The target is a bacterial TNT domain-containing protein, or possibly one domain of it, with the sequence: MGAQDVPKIHDPSFRGDMIIRFLPDSDQVLARMDRSTVQVFTNLADYLQLYGPYVDRVGYPDGKYLWHRPVGERPTYFEYRSLDIFALNDPYYSYEIKQLPQGCSIRTGINVPYFDLPGGARQVQFLAEDIVLTAIECLELGILTGRSE

The starting design is a 67-residue minibinder with the sequence: SMSIRELLDYLIEKFAEVNENIREGRREEVLRVVEEIRKVLEENFPKFLKNFEKFKAKVIKKLEERQ

Predicted structure:
């Protein structure tokens, strides 16, 4: 991957009228995770104690899938993330979790095998009530901030 | 044969090559590299071939926007 752009939510041309989309959570979102491994956290401190504050993403920031990045480790390999192989052409972003507002939660679980690829990465999602948030929405809400790596 | 990791590293380089040739307007090189990608998928990741035509269409659209 080439140089990764930090999401440009602070771009002066960015308008504050970006709408947090109401999208029903669906079985398709959960189909990429082994359901027996799914954990849900409403308390950020509990999540951080197990996993630390870092998540990343292969894909544009308008997507909903993030992945755990262990402190002091390189990003998990692409083939573990249950992604379409053409996502290799997508940018990489790294983020830090800063807060978890009331009514929000963190859902995490282990990626299943996906076509010819093995799976096994820890996927992370952020929800407002029962709606899965995109990375952009997480940045707008102050849940995440960008990292340079 | 190449490992999955080696094949993915190769594809990363080929995607970067496609993107560079699009920026430079080198249509014939773009199509050549896209065909190289198809051959790797056919040989090593055949289940992803169903998504190849969508990818190729996006690339051609970007080339036409560069005119």
């Amino acid at each position: 991957m080439g140089a990764q752009d930090v999401p440009k939510i602070h771009d002066p041309s960015f308008r504050g009228d970006m709408i947090i989309r109401f999208l029903p959570d669906s079985d398709q979102v959960l189909a990429r995770m082994d359901r027996s491994t799914v954990q849900v956290f409403t308390n950020l401190a509990d999540y951080l104690q197990l996993y630390g504050p870092y998540v990343d993403r292969v894909g544009y920031p308008d997507g909903k899938y993030l992945w755990h990045r262990p402190v002091g480790e390189r990003p998990t390999y692409f083939e573990y993330r249950s992604l379409d192989i053409f996502a290799l052409n997508d940018p990489y972003y790294s983020y830090e979790i800063k807060q978890l507002p009331q009514g929000c939660s963190i859902r995490t679980g282990i990626n299943v095998p996906y076509f010819d690829l093995p799976g096994g990465a820890r996927q992370v999602q952020f929800l407002a009530e029962d709606i899965v948030l995109t990375a952009i929405e997480c940045l707008e809400l102050g849940i995440l901030t960008g990292r340079s790596e | 044969s190449m490992s999955i990791r080696e094949l993915l590293d190769y594809l990363i380089e080929k995607f970067a090559e496609v993107n560079e040739n699009i920026r430079e307007g080198r249509r014939e090189e773009v199509l050549r590299v896209v065909e190289e990608i198809r051959k790797v998928l056919e040989e090593n990741f055949p289940k992803f071939l169903k998504n190849f035509e969508k990818f190729k269409a996006k690339v051609i659209k970007k080339l036409e926007e560069r005119q």

The site centres on the target's helical residues Ile85, Phe86, Leu88 and Asn89, along with Glu79 and the loop residues Tyr77, Asp84 and Tyr114 to Leu117. Helix 1 of the binder spans from Tyr77 and Glu79 to Asn89, helix 2 sets Leu41 against Ile85 and Phe86, and helix 3 and the loop before it cover Asp84 to Phe86 and the loop around Phe115. All structures and binding outcomes here are computed predictions, and none has been measured in an experiment.

The first mutant combines Leu11→Arg, Ile12→Tyr and Phe52→Glu, and is predicted to bind far more weakly than the starting design. Originally, binder Leu11 lies against target Ile85 and Leu88, Ile12 against Leu88, and Phe52 against Phe86. The mutant cannot be placed reliably on the target, so its new contacts are unknown. Charges facing a hydrophobic surface are a plausible cause, although this mutant does not separate the substitutions.

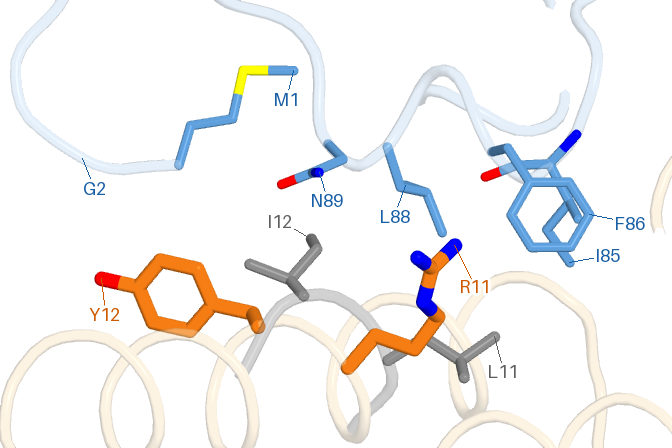
Leu11→Arg and Ile12→Tyr are overlaid on the earlier pose near target Ile85, Phe86 and Leu88, with old side chains in gray, new ones in orange and target residues in blue. The close-ups each come from a single predicted structure, whose polar contacts are dashed; the discussion ignores those that don't recur across predictions.

Should the binder carry Leu8→Phe, Leu11→Lys and Phe15→Met, its predicted affinity falls sharply. All three positions are on helix 1, where Leu8 meets target Glu79, Ile85 and Leu88, Leu11 shares the latter two, and Phe15 covers Phe86, Leu88 and Asn89. No dependable complex emerges. Extra bulk, a new charge or the loss of an aromatic ring could each disturb this nonpolar face.

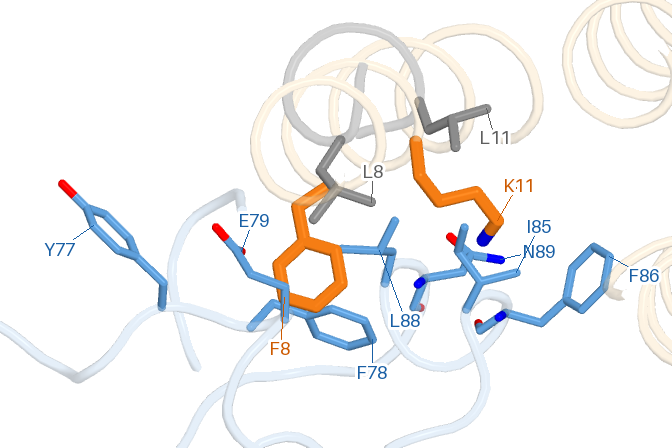
Leu8→Phe and Leu11→Lys are shown on the earlier pose with target Glu79, Ile85 and Leu88.

Carrying Asn19→Ser, Phe45→Trp and Phe48→Gly, the binder forms a weaker modelled interaction than the starting design. Ser19 only grazes target Asn89, to which Asn19 hydrogen-bonds. In the binder's loop, Trp45 keeps target Ile85 but exchanges Leu117 for Phe115 and Asp116, while Gly48 on helix 3 retains almost none of the phenylalanine's packing. The binder shifts, and helix 1 gives up contacts at target Tyr77, Glu79 and Leu88 for others at His10 and Phe14. The decline cannot be assigned to any one substitution.

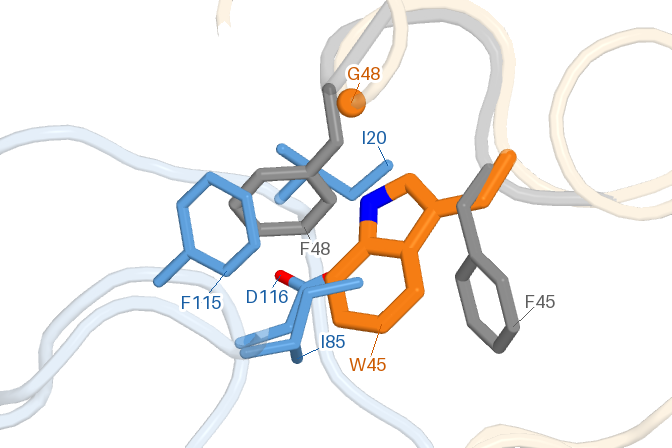
Phe48→Gly and Phe45→Trp are shown in the new pose with target Ile85, Phe115 and Asp116.

Pro46→Asn is predicted to be strongly detrimental to binding. Pro46, at the start of binder helix 3, only brushes target Asp116, yet the mutant has no reliable placement. The contacts do not explain this, though the rigid proline may help set the turn into the helix.

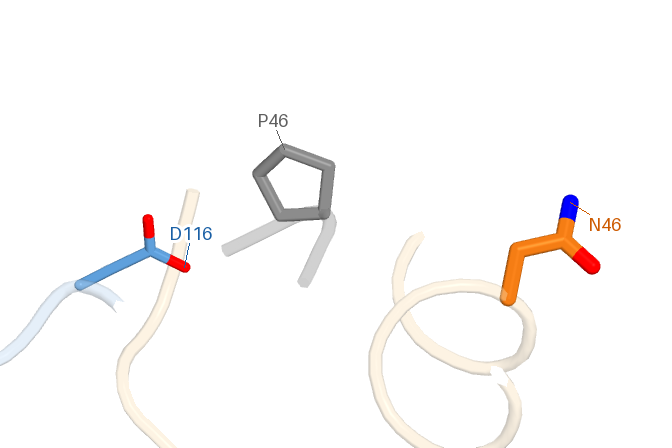
Pro46→Asn is overlaid on the earlier pose beside target Asp116.

With Leu11→Arg alone, the binder's computed affinity drops steeply. A long, charged side chain replaces the leucine lying against target Ile85 and Leu88, and the bound arrangement becomes uncertain. This substitution is enough to produce a loss like that of the first mutant. Together with the mutant containing Lys11, it suggests that the position needs a nonpolar residue.

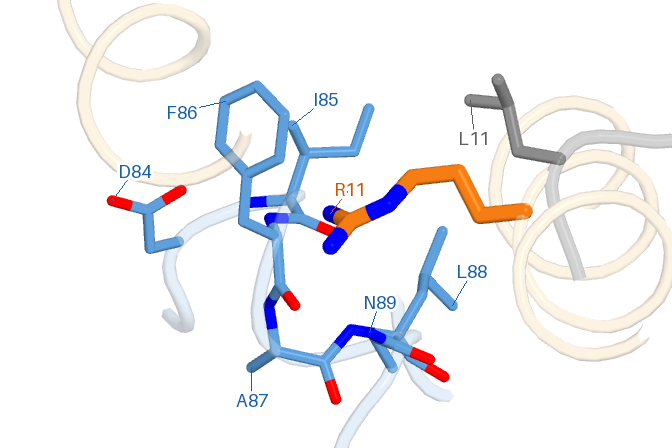
Leu11→Arg is shown on the earlier pose with target Asp84 to Asn89.

A mutant carrying Ile12→Tyr, Pro46→Asn and Asn51→His forms a far weaker predicted interaction than the starting design. Before the change, binder Ile12 touches target Leu88, and Asn51 hydrogen-bonds to Asp84 while resting on Phe86. The new contacts cannot be established. Because Pro46→Asn is so damaging alone, the result says little about the other two substitutions.

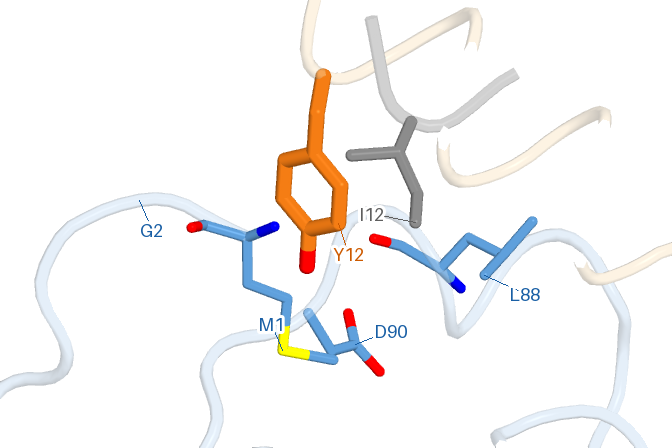
Ile12→Tyr is overlaid on the earlier pose near target Leu88 and Asp90.

Asn19→Leu is expected to be highly detrimental to binding. Leucine is similar in size to this helix 1 asparagine but cannot make its hydrogen bond to target Asn89, and the mutant yields no trustworthy pose. The polar pairing may help position helix 1 in the starting design.

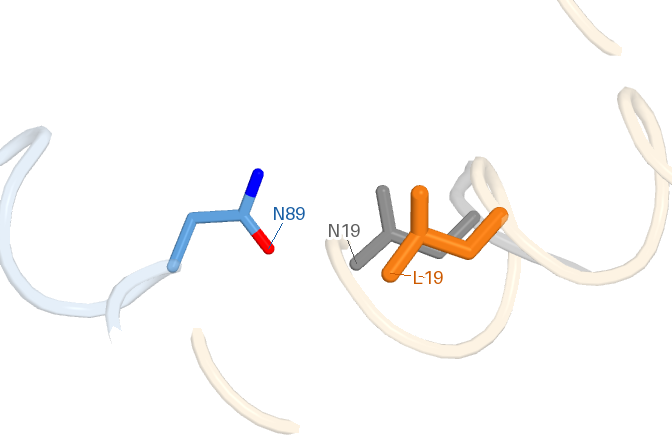
Asn19→Leu is shown on the earlier pose beside target Asn89.

Should the binder carry Phe48→Ala, its predicted affinity holds steady, and the substitution is not kept. Phe48 contacts target Asp84, Ile85, Tyr114, Phe115 and Leu117, whereas alanine reaches only Ile85. Binder Leu8 and Leu41 also lose touch with Ile85. Despite its broad packing, the ring appears to bring little net benefit.

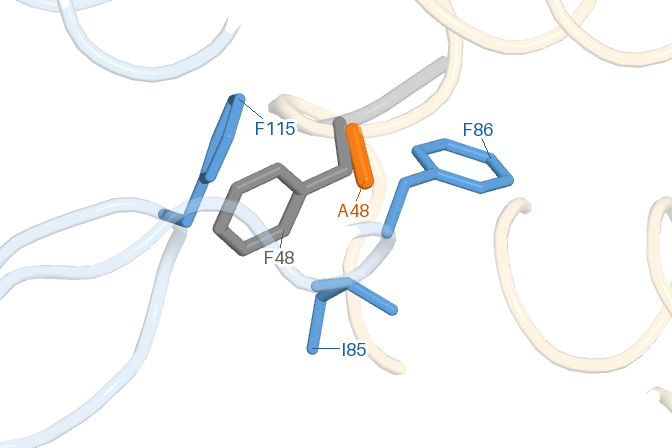
Phe48→Ala is shown in the new pose with target Ile85, Phe86 and Phe115.

Carrying Phe55→Leu, the binder forms a modelled interaction that roughly matches that of the starting design, which remains the best so far. Leucine preserves this helix 3 contact with target Phe86, suggesting that an aliphatic side chain can serve here. The binder moves, bringing its Ile22 and Lys62 to target Ile19 and its Val59 to Ile20, without evident advantage.

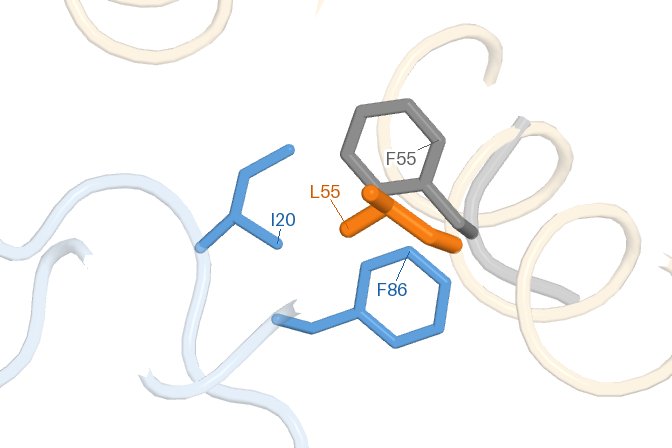
Phe55→Leu is shown in the new pose with target Ile20 and Phe86.

The combination of Asn21→Leu, Phe55→Trp and Lys62→Met is predicted to be beneficial for binding, and all three are carried forward in the best design so far. Trp55 stays on target Phe86, and a shift in pose lets binder Asn51 pack against Asp84. Positions 21 and 62, on helices 1 and 3, make no consistent contact with the target before or after. The larger indole ring may cover Phe86 better, but indirect effects of the other substitutions cannot be excluded.

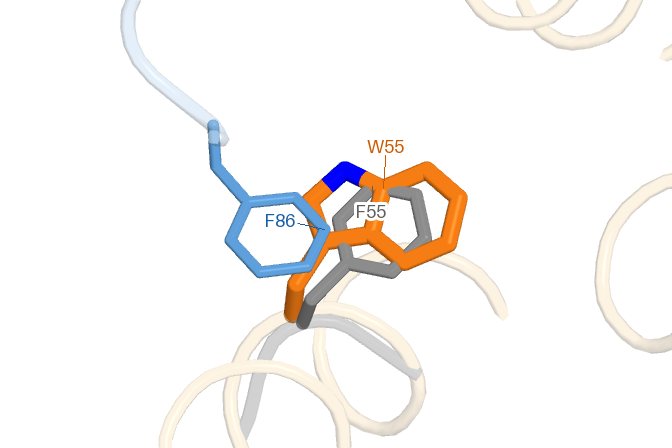
Phe55→Trp is shown in the new pose beside target Phe86.

When this design also carries Phe48→Ser, its predicted affinity rises greatly, and the mutant becomes the best design so far. In place of the ring's broad packing, serine hydrogen-bonds to target Asp84 and to the backbone of Ile85, while still touching Ile85. As the binder resettles, its Phe15 gains Ile85 and its Pro46 gains Asp116, while Leu8 leaves Ile85 and Leu88, and Leu11 leaves Leu88. Since alanine is neutral here, albeit in the starting design, the gain probably reflects pairing with the target's polar groups more than removal of bulk.

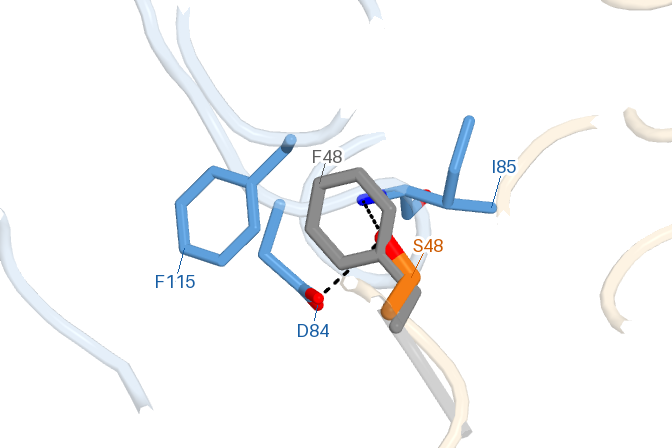
Phe48→Ser is shown in the new pose with target Asp84, Ile85 and Phe115.

With Ser48→Asn, the computed interaction is about as strong as that of the best design so far, and serine is retained. Asparagine keeps the hydrogen bond to the backbone of target Ile85 and replaces the one to Asp84 with one to the backbone of Phe115. Nearby, binder Asn51 loses its hold on Asp84. These changes seem to balance, consistent with a preference for a small, uncharged hydrogen-bonding residue at position 48.

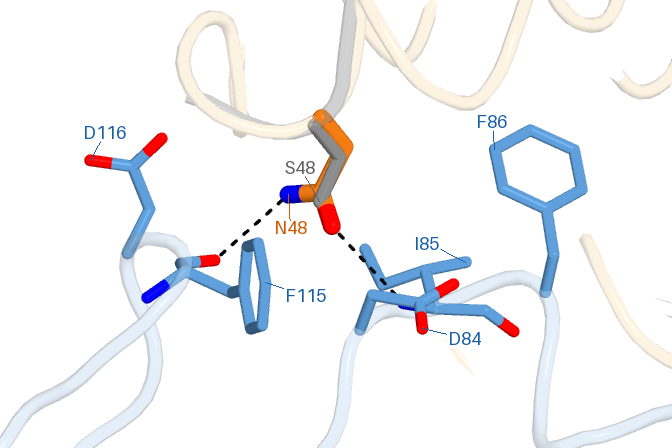
Ser48→Asn is shown in the new pose with target Asp84, Ile85, Phe115 and Asp116.

Leu8→Lys is predicted to be severely detrimental relative to the best design so far. In that design, binder Leu8 contacts only target Glu79, with which a lysine could in principle pair, yet the mutant has no well-defined position on the target. The cost of partly burying a charge on the nonpolar face of helix 1 may outweigh any attraction.

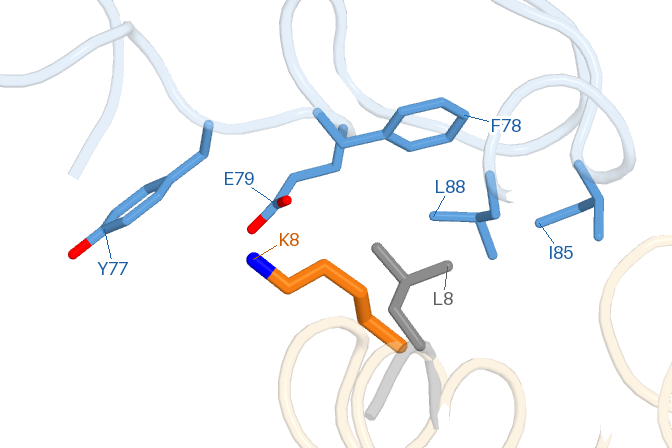
Leu8→Lys is overlaid on the earlier pose near target Glu79, Ile85 and Leu88.

Should the binder carry Arg5→Gln, its expected affinity is essentially unchanged, and arginine stays. Arg5, early in helix 1, leans on target Tyr77 and forms a salt bridge with Glu79. In a shifted pose, glutamine hydrogen-bonds to Glu79 instead, suggesting that a neutral polar partner is sufficient.

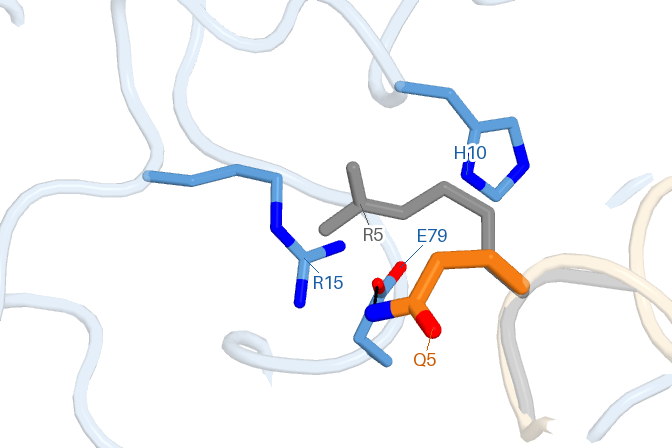
Arg5→Gln is shown in the new pose with target His10, Arg15 and Glu79.

Carrying Leu8→Lys, Phe45→Asp and Ser48→Asp, the binder forms a far weaker predicted interaction than the best design so far. The substitutions remove the Phe45 ring that covers target Ile85 and Leu117 and put a carboxylate where Ser48 bonds to the acidic Asp84. No credible pose results. Both aspartates look chemically unfavorable, but Leu8→Lys alone causes a large loss, so their effects remain unresolved.

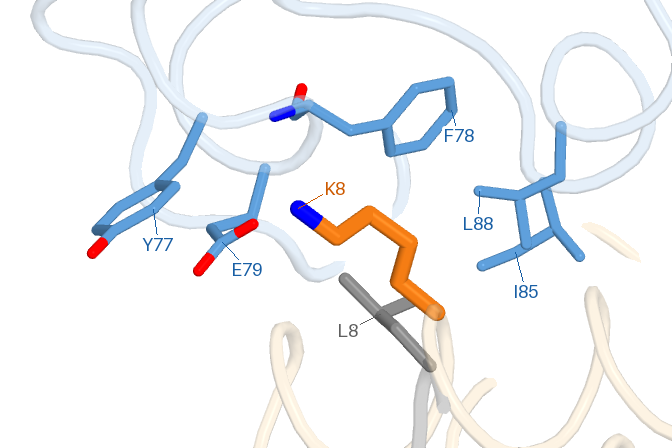
Leu8→Lys is shown on the earlier pose with target Tyr77, Phe78 and Glu79.

Arg5→Tyr is predicted to be detrimental to binding relative to the best design so far. Tyrosine cannot form the salt bridge to target Glu79 and lies against target Lys8, Ile9 and His10 instead. The binder shifts, making further contacts with target Gln4, Pro12 and Phe14, while its Asn51 no longer packs against Asp84. Given the tolerance for glutamine, the loss may come from abandoning the polar link to Glu79 more than from removing the charge.

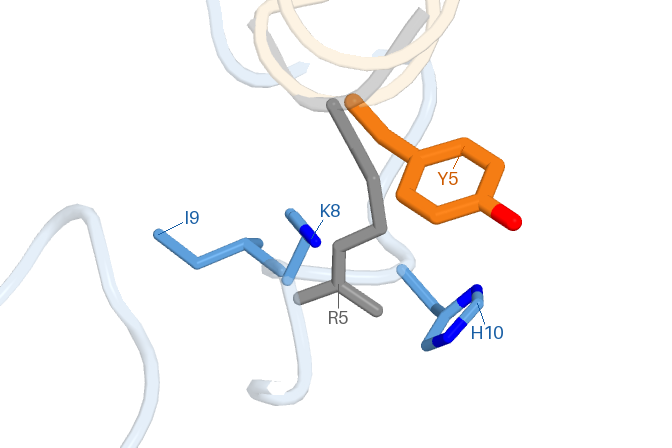
Arg5→Tyr is shown in the new pose with target Lys8, Ile9 and His10.

The best design overall carries Asn21→Leu, Phe48→Ser, Phe55→Trp and Lys62→Met. It is predicted to bind far better than the starting design, and its interface is modelled with confidence. Its sequence is: SMSIRELLDYLIEKFAEVNELIREGRREEVLRVVEEIRKVLEENFPKSLKNFEKWKAKVIKMLEERQ

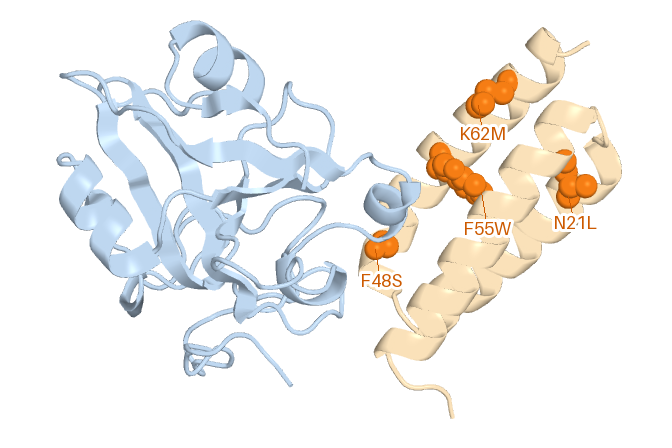
The whole final complex is shown with the target in pale blue, the binder in pale orange and the side chains that differ from the starting design as orange spheres.

The predictions favor a binder that covers target Ile85, Phe86 and Leu88 with nonpolar side chains, here Leu11, Ile12, Phe15, Leu41, Phe45, Phe52 and Trp55, although most of these are not varied individually. Position 55 accepts leucine as readily as phenylalanine, and tryptophan is supported only together with Leu21 and Met62. Around this patch, the predictions favor polar partners. The clearest case is serine or asparagine at position 48, bonding to the backbone of target Ile85, with Ser48 and Asn51 also engaging Asp84 in the best design. Position 5 suits arginine or glutamine facing target Glu79. Asn19 is preferred to leucine in the starting design, though its bond to target Asn89 is not among the best design's contacts.

The predictions disfavor a positive charge at binder position 8 or 11, tyrosine at position 5, and asparagine in place of Pro46. They also give no reason to pursue bulk for its own sake, since a small hydrogen-bonding side chain at position 48 fares much better than a broadly packed aromatic ring.